Designing a minibinder against a CdiI immunity protein domain

The target, a CdiI immunity protein domain-containing protein from Cyanobacteriota: MINQFPHLTQFFSSYFHQDWPLEADTPSDVVNNYRSSEPRPSVEAASQELSKLLEMPIAPSDLEAFILDELGCYYDPQSENQTVREWLESVQKSLNNPS

The starting binder, a helical protein of 84 residues: MSELEEYFIRSVKHTEEQVEKAEEYAARGEREEAEIQITVVETLIRKYMKALFEIDDEELEEFKEEMIEILEEAYERLEELKRQ

This is the structural model for those sequences.
């Protein structure tokens, strides 16, 4: 499944790794760091992949496992009373706001 | 050992673990997954190299050089993997 989502894999594995809290204060700061640090075409590709993922008929638990386990995202939005899907929708909005 | 040094030590260890993951994909013949994982590791190396070069502390120069060497070795492993 990661072969369908190369840019999301890069984003989550490289920016939301286990020590991400030492690199940023909040998950939103991590997203902003990614946007500012990576080439615009890569960020745009990640945004397109995220839109595709969110449109897939995926059970909530499978989406959670994909993001948290397979892609290695160490931020669990459920600790902040968000579902993984709700958080990903906020990330999608952030990536789609190019300024 | 300072918290900054502990962070970089864990970061280079994590980077090496991610190199191993790319090598495992390649060993199984999973070339597309290996290429994606190579991109992940290259991103990590770039981030950590930038952070190391931004350290302005003369007492940490030897530490910086040690971390940079580990990251350069990781990069060489990725280049070898691409040639397979």
């Amino acid at each position: 499944m990661i072969n369908q989502f190369p840019h999301l894999t890069q984003f989550f594995s490289s920016y939301f790794h286990q020590d991400w809290p030492l690199e940023a204060d909040t998950p939103s700061d991590v997203v902003n760091n990614y946007r500012s640090s990576e080439p615009r075409p890569s960020v745009e590709a990640a945004s397109q992949e995220l839109s595709k993922l969110l449109e897939m008929p995926i059970a909530p638990s499978d989406l959670e496992a994909f993001i948290l386990d397979e892609l290695g995202c160490y931020y669990d939005p459920q600790s902040e009373n968000q579902t993984v899907r709700e958080w990903l929708e906020s990330v999608q909005k952030s990536l789609n706001n190019p300024s | 050992m300072s918290e900054l040094e502990e962070y970089f030590i864990r970061s280079v260890k994590h980077t090496e673990e991610q190199v191993e993951k790319a090598e495992e994909y390649a060993a199984r013949g999973e070339r597309e997954e290996a290429e994606i994982q190579i991109t992940v590791v290259e991103t990590l190396i770039r981030k950590y190299m930038k952070a190391l070069f931004e350290i302005d502390d003369e007492e940490l120069e030897e530490f910086k050089e040690e971390m940079i060497e580990i990251l350069e070795e990781a990069y060489e492993r990725l280049e070898e993997l691409k040639r397979q």

The binder's second helix lies along a largely helical stretch of the target, from Ile2 to His17, and also reaches target Glu23 and Glu38. Its first helix meets target Ile2, the loop residues His17 and Asp19, and the helical residues Leu22 and Glu23. All structures and binding outcomes here come from computation, not measurement.

Each trial edits the binder and is compared with the reference, the best design so far. Edits carry forward only when a trial becomes the new reference.

Trial 1. What happens with arginine in place of Lys13 and tyrosine in place of Lys64? Result: The pair is predicted to be harmless, with no clear gain. These positions, in the first and third helices, make no lasting contact with the target before or after the edits.

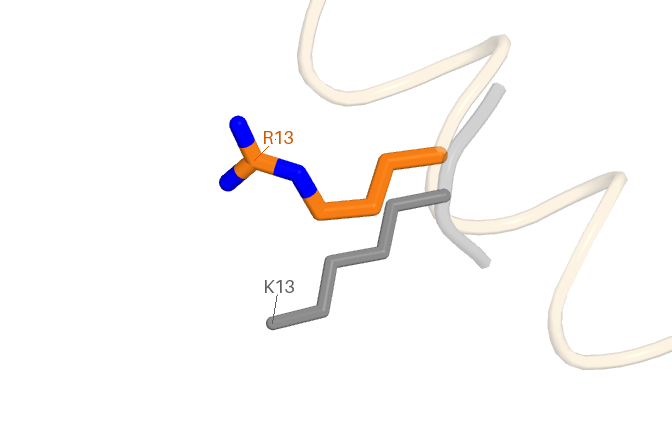
Arginine in place of Lys13, with the old side chain gray and the new one orange; target residues, blue in close-ups, are too distant to appear here. Throughout, dashed lines are the polar contacts of just the one model drawn; the text goes by what most predictions agree on, which may be fewer bonds.

Trial 2. What follows from arginine in place of Lys47 and phenylalanine in place of Tyr48, both in the second helix? Result: The edits are predicted to stabilize the complex, and this design becomes the reference. Like the lysine, Arg47 hydrogen-bonds to the backbone of target Ser14, rests against target Tyr15 and forms a salt bridge with target Glu23. Phe48, lacking a hydroxyl, trades a hydrogen bond to target His17 for packing against it. Either edit could account for the gain.

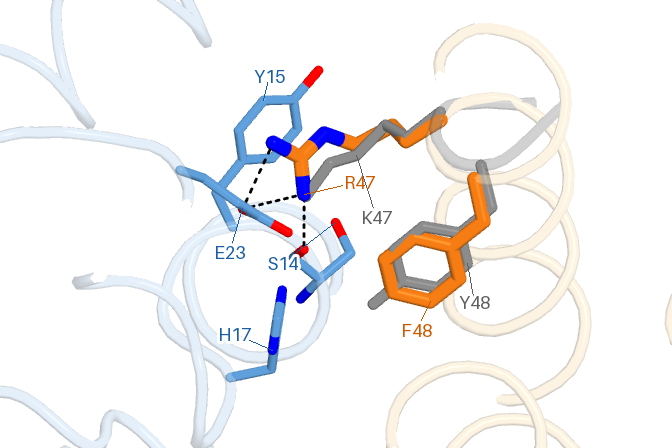
Arginine in place of Lys47 and phenylalanine in place of Tyr48, with target Ser14, Tyr15, His17 and Glu23.

Trial 3. How does lysine in place of Met67 fare? Result: Predicted stability is essentially unchanged. Neither side chain engages the target from this third-helix position.

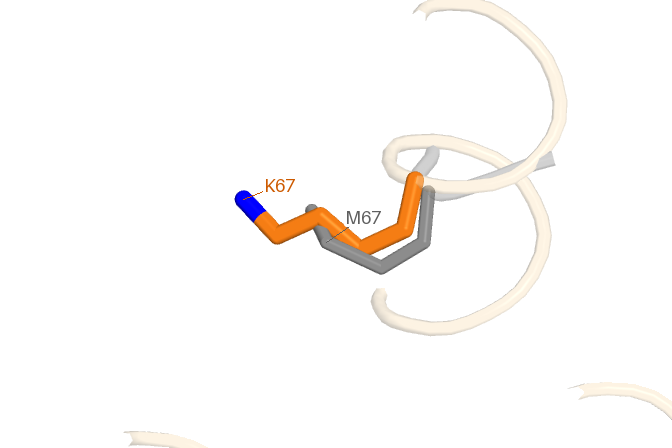
Lysine in place of Met67, with no target residue near enough to show.

Trial 4. What does arginine in place of Leu44 do in the second helix? Result: It is predicted to destabilize the complex greatly. Leucine sits against target Ser14. Arginine keeps that contact and reaches target His17, while binder Phe48 loses its contact with that histidine. A long, charged side chain may fit poorly here and disturb the neighboring ring.

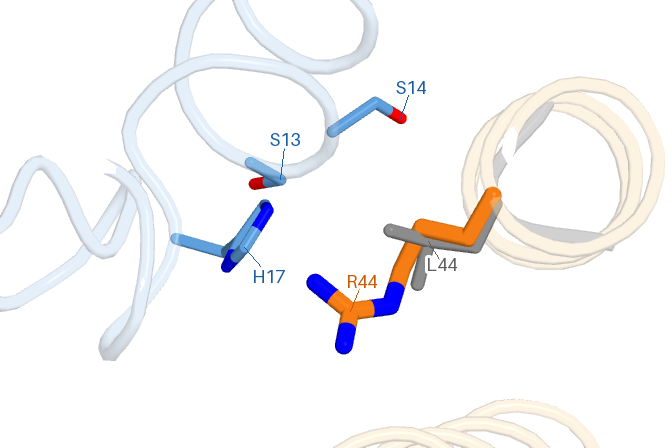
Arginine in place of Leu44, with target Ser13, Ser14 and His17.

Trial 5. What comes of threonine in place of Tyr7 and glutamate in place of Arg46? Result: Together they are predicted to be very harmful. In the first helix, Tyr7 lies against target Asp19, Leu22 and Glu23 and hydrogen-bonds to the last; the shorter threonine loses Glu23 altogether. In the second helix, Glu46 gives up the salt bridge to target Glu38, whose charge it now shares. Both losses plausibly matter.

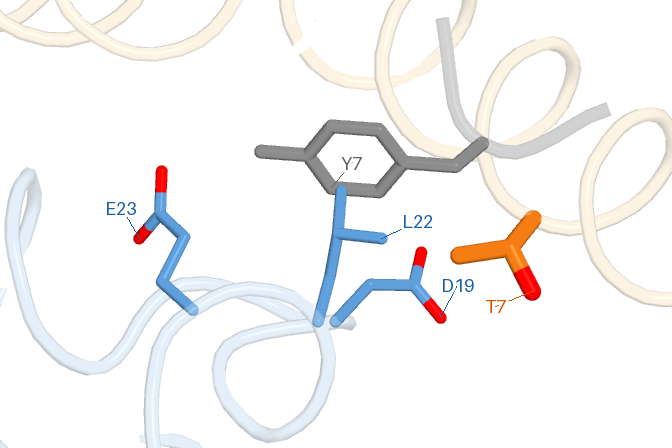
Threonine in place of Tyr7, with target Asp19, Leu22 and Glu23.

Trial 6. What if the first helix has glutamine in place of Arg10 and methionine in place of His14? Result: The predicted effect is neutral. At position 10, a hydrogen bond replaces the salt bridge to target Asp19. Met14 settles against target His17 and Gln18, which histidine only grazes, but binder Tyr7 loses target Asp19 and binder Phe48 loses target His17. Gains and losses may cancel.

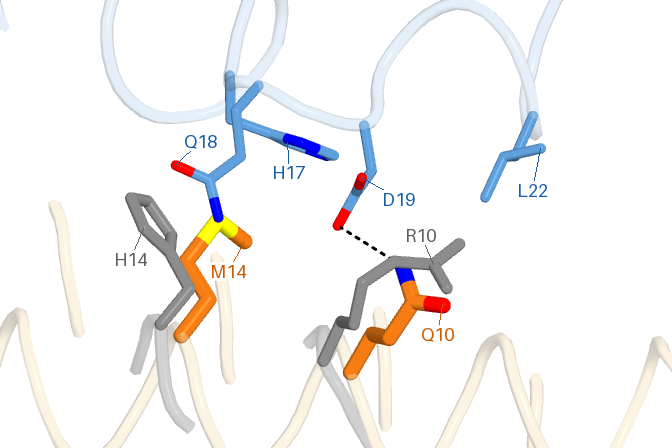
Methionine in place of His14 and glutamine in place of Arg10, with target His17, Gln18, Asp19 and Leu22.

Trial 7. What is the effect of arginine in place of Glu32, in the second helix? Result: The charge reversal is predicted to be harmless. Arginine keeps the contact with target Asn3 and adds a hydrogen bond to its backbone, without evident benefit.

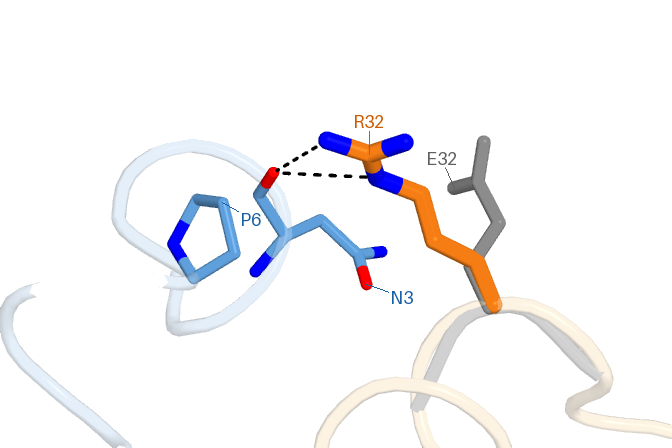
Arginine in place of Glu32, with target Asn3 and Pro6.

Trial 8. How about leucine in place of Glu32? Result: The complex is predicted to be about as stable as the reference. Leucine only brushes target Asn3, which suggests that glutamate's closer contact contributes little.

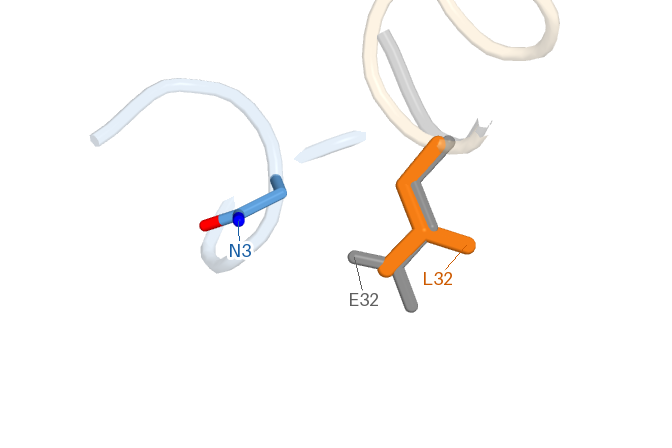
Leucine in place of Glu32, with target Asn3.

Trial 9. What happens with isoleucine in place of Val40 and arginine in place of Glu73? Result: A large destabilization is predicted. In the second helix, Val40 nestles against target Thr9 and Ser13. Isoleucine keeps both and adds contact with target Gln10 and a backbone hydrogen bond to target Ser14. Position 73, in the third helix, has no stable target contact either way. The contacts do not explain the loss, though crowding by isoleucine or the charge reversal could contribute.

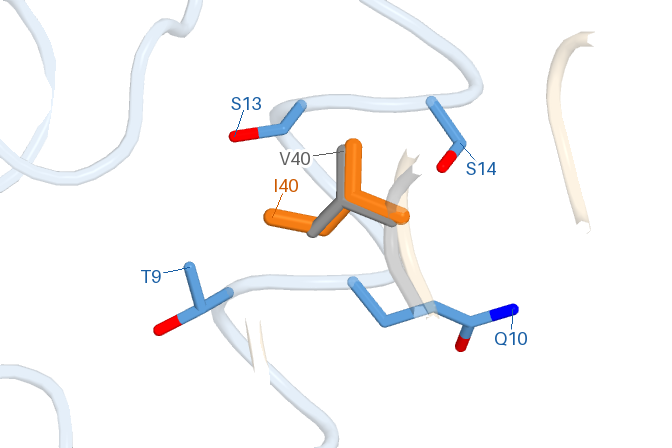
Isoleucine in place of Val40, with target Thr9, Gln10, Ser13 and Ser14.

Trial 10. How do glycine in place of Arg10 and phenylalanine in place of Tyr25 fare in the first helix? Result: They are predicted to be harmful. Phe25 touches target Ile2 as tyrosine does, but glycine cannot form the salt bridge to target Asp19. That loss, along with glycine's tendency to loosen helices, is the likelier cause, although neither edit is tested alone.

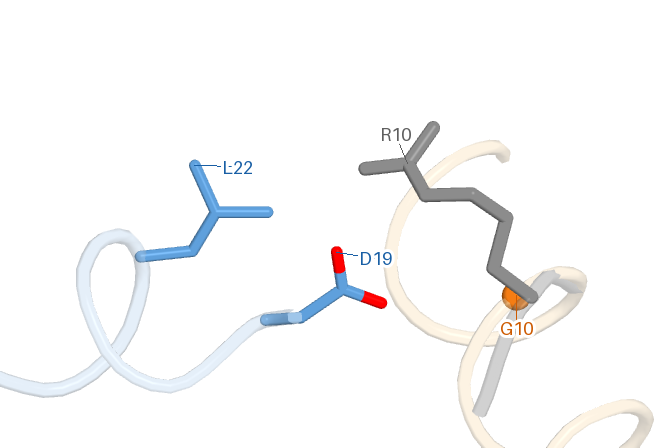
Glycine in place of Arg10, with target Asp19 and Leu22.

Trial 11. What if the second helix has leucine in place of Glu33 and aspartate in place of Leu44? Result: This combination is predicted to destabilize the complex sharply. Leu33 keeps only faint contact with target Ile2, and Asp44 exchanges packing against target Ser14 for a hydrogen bond. Binder Phe48 loses its packing with target His17, as does binder Tyr7 with target Glu23. Taken with trial 4, this suggests that position 44 tolerates neither charge well, though Leu33 may share the cost.

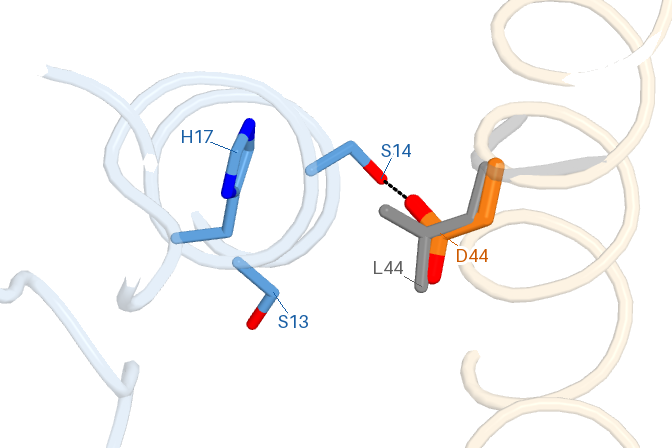
Aspartate in place of Leu44, with target Ser13, Ser14 and His17.

Trial 12. What does tyrosine in place of His14 do? Result: The edit is predicted to be helpful, and it joins Arg47 and Phe48 in the new reference. Where histidine only skims target His17 and Gln18, tyrosine lies against His17 and hydrogen-bonds to the backbone of target Ser13. The longer aromatic side chain seems to span a gap, supplying both a packing surface and a polar tip.

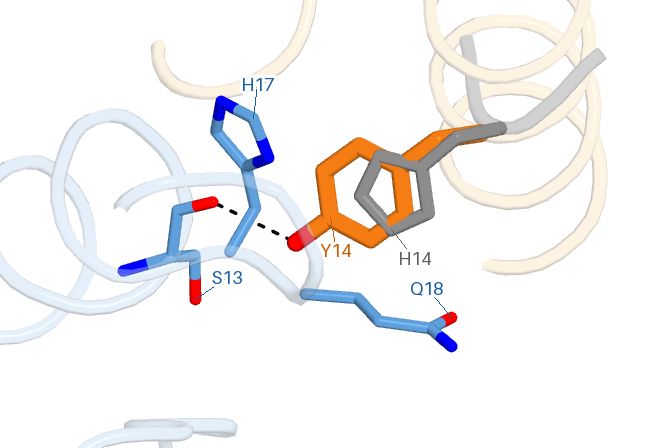
Tyrosine in place of His14, with target Ser13, His17 and Gln18.

Trial 13. What is the effect of glutamate in place of Tyr7? Result: This single edit is predicted to be very harmful. Contact with target Leu22 survives, but those with target Asp19 and Glu23 disappear, including the hydrogen bond. Losing the ring and placing a negative charge near these acids probably both count against it.

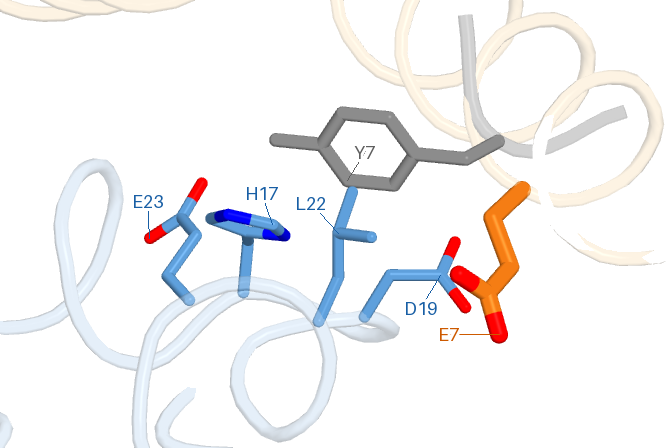
Glutamate in place of Tyr7, with target His17, Asp19, Leu22 and Glu23.

Trial 14. What comes of isoleucine in place of Gln37 and lysine in place of Glu61? Result: No appreciable change is predicted. Ile37 gives the second helix a new contact with target Ile2, while binder Thr43 loses its packing against target Gln10, perhaps offsetting it. Position 61, in the third helix, stays out of the interface.

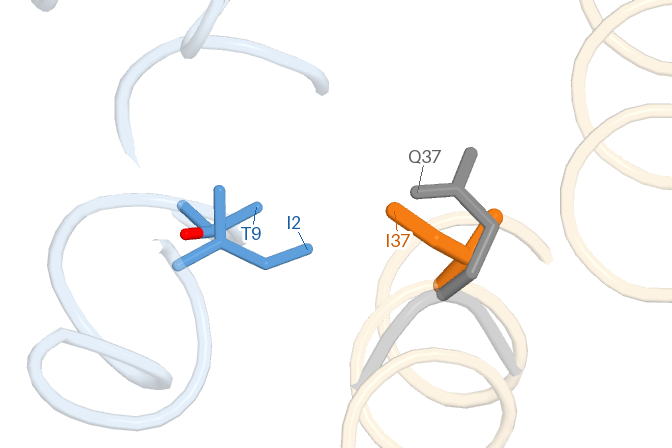
Isoleucine in place of Gln37, with target Ile2 and Thr9.

Trial 15. What follows from tryptophan in place of Glu3 and asparagine in place of Tyr7? Result: These first-helix edits are predicted to destabilize the complex greatly. Glu3 has only a glancing contact with target Leu22, and tryptophan finds no steady partner. Asn7 keeps target Leu22 but loses Asp19 and Glu23, echoing trial 13 and suggesting that a short side chain is inadequate even when uncharged.

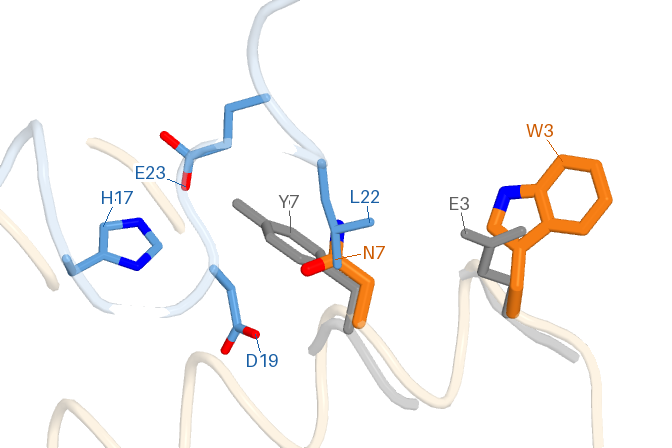
Asparagine in place of Tyr7 and tryptophan in place of Glu3, with target His17, Asp19, Leu22 and Glu23.

Trial 16. How do arginine in place of Tyr7 and phenylalanine in place of Leu44 fare? Result: The pair is predicted to be severely harmful. Arg7 touches target Leu22 and forms a salt bridge with Glu23, but loses Asp19. Phe44 contacts target His17 instead of Ser14, and binder Phe48 again loses that histidine. Either the missing tyrosine ring or the added bulk at position 44 could be responsible.

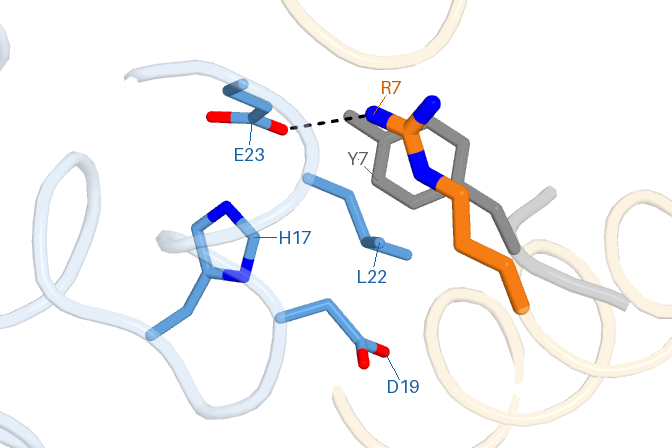
Arginine in place of Tyr7, with target His17, Asp19, Leu22 and Glu23.

Trial 17. What happens with lysine in place of Tyr7 and leucine in place of Thr39? Result: They are predicted to destabilize the complex. Lysine retains contact with target Asp19, Leu22 and Glu23, with a salt bridge replacing the hydrogen bond. In the second helix, Leu39 meets target Gln10 as threonine does. The contacts offer no clear explanation, though a flexible chain may substitute imperfectly for a rigid ring.

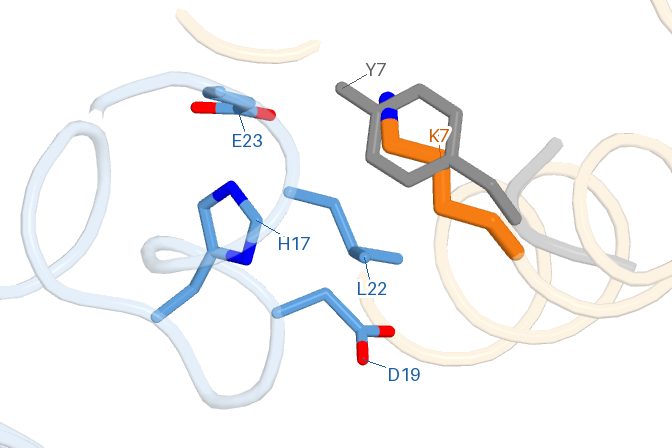
Lysine in place of Tyr7, with target His17, Asp19, Leu22 and Glu23.

The best design overall comes from trial 12 and carries tyrosine in place of His14, arginine in place of Lys47 and phenylalanine in place of Tyr48. It is predicted to form a far more stable complex than the starting binder, and its interface is modelled with confidence.

Its sequence: MSELEEYFIRSVKYTEEQVEKAEEYAARGEREEAEIQITVVETLIRRFMKALFEIDDEELEEFKEEMIEILEEAYERLEELKRQ

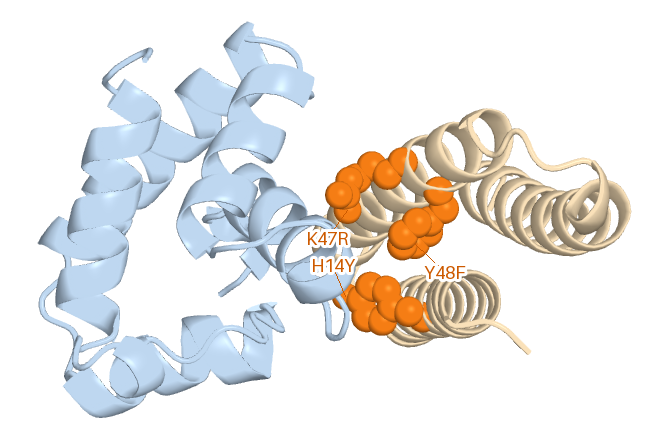
The whole final complex, with the target pale blue, the binder pale orange and the side chains that differ from the start as orange spheres.

What does this target want from a binder? The predictions favor aromatic side chains along the target stretch from Ser13 to Glu23. Binder Tyr7 covers target Asp19, Leu22 and Glu23, and every design replacing it fares worse. Binder Tyr14, helpful as a single edit, bonds to the target backbone and shares target His17 with binder Phe48. Positive binder side chains match the target's acids: Arg10 with Asp19, Arg46 with Glu38 and Arg47 with Glu23. Arg47 and Phe48 earn their credit only as a pair.

Along the binder's second helix, Ile36, Thr39, Val40, Thr43 and Leu44 follow the target's helical surface, and the predictions favor keeping these modest, uncharged side chains. They argue most directly against glutamate at binder position 7 and arginine at 44. Paired edits also cast doubt on aspartate or phenylalanine at 44, isoleucine at 40, glycine at 10 and glutamate at 46. Binder position 32 appears tolerant, and the substitutions tried at 13, 37, 61, 64 and 67 bring little predicted change.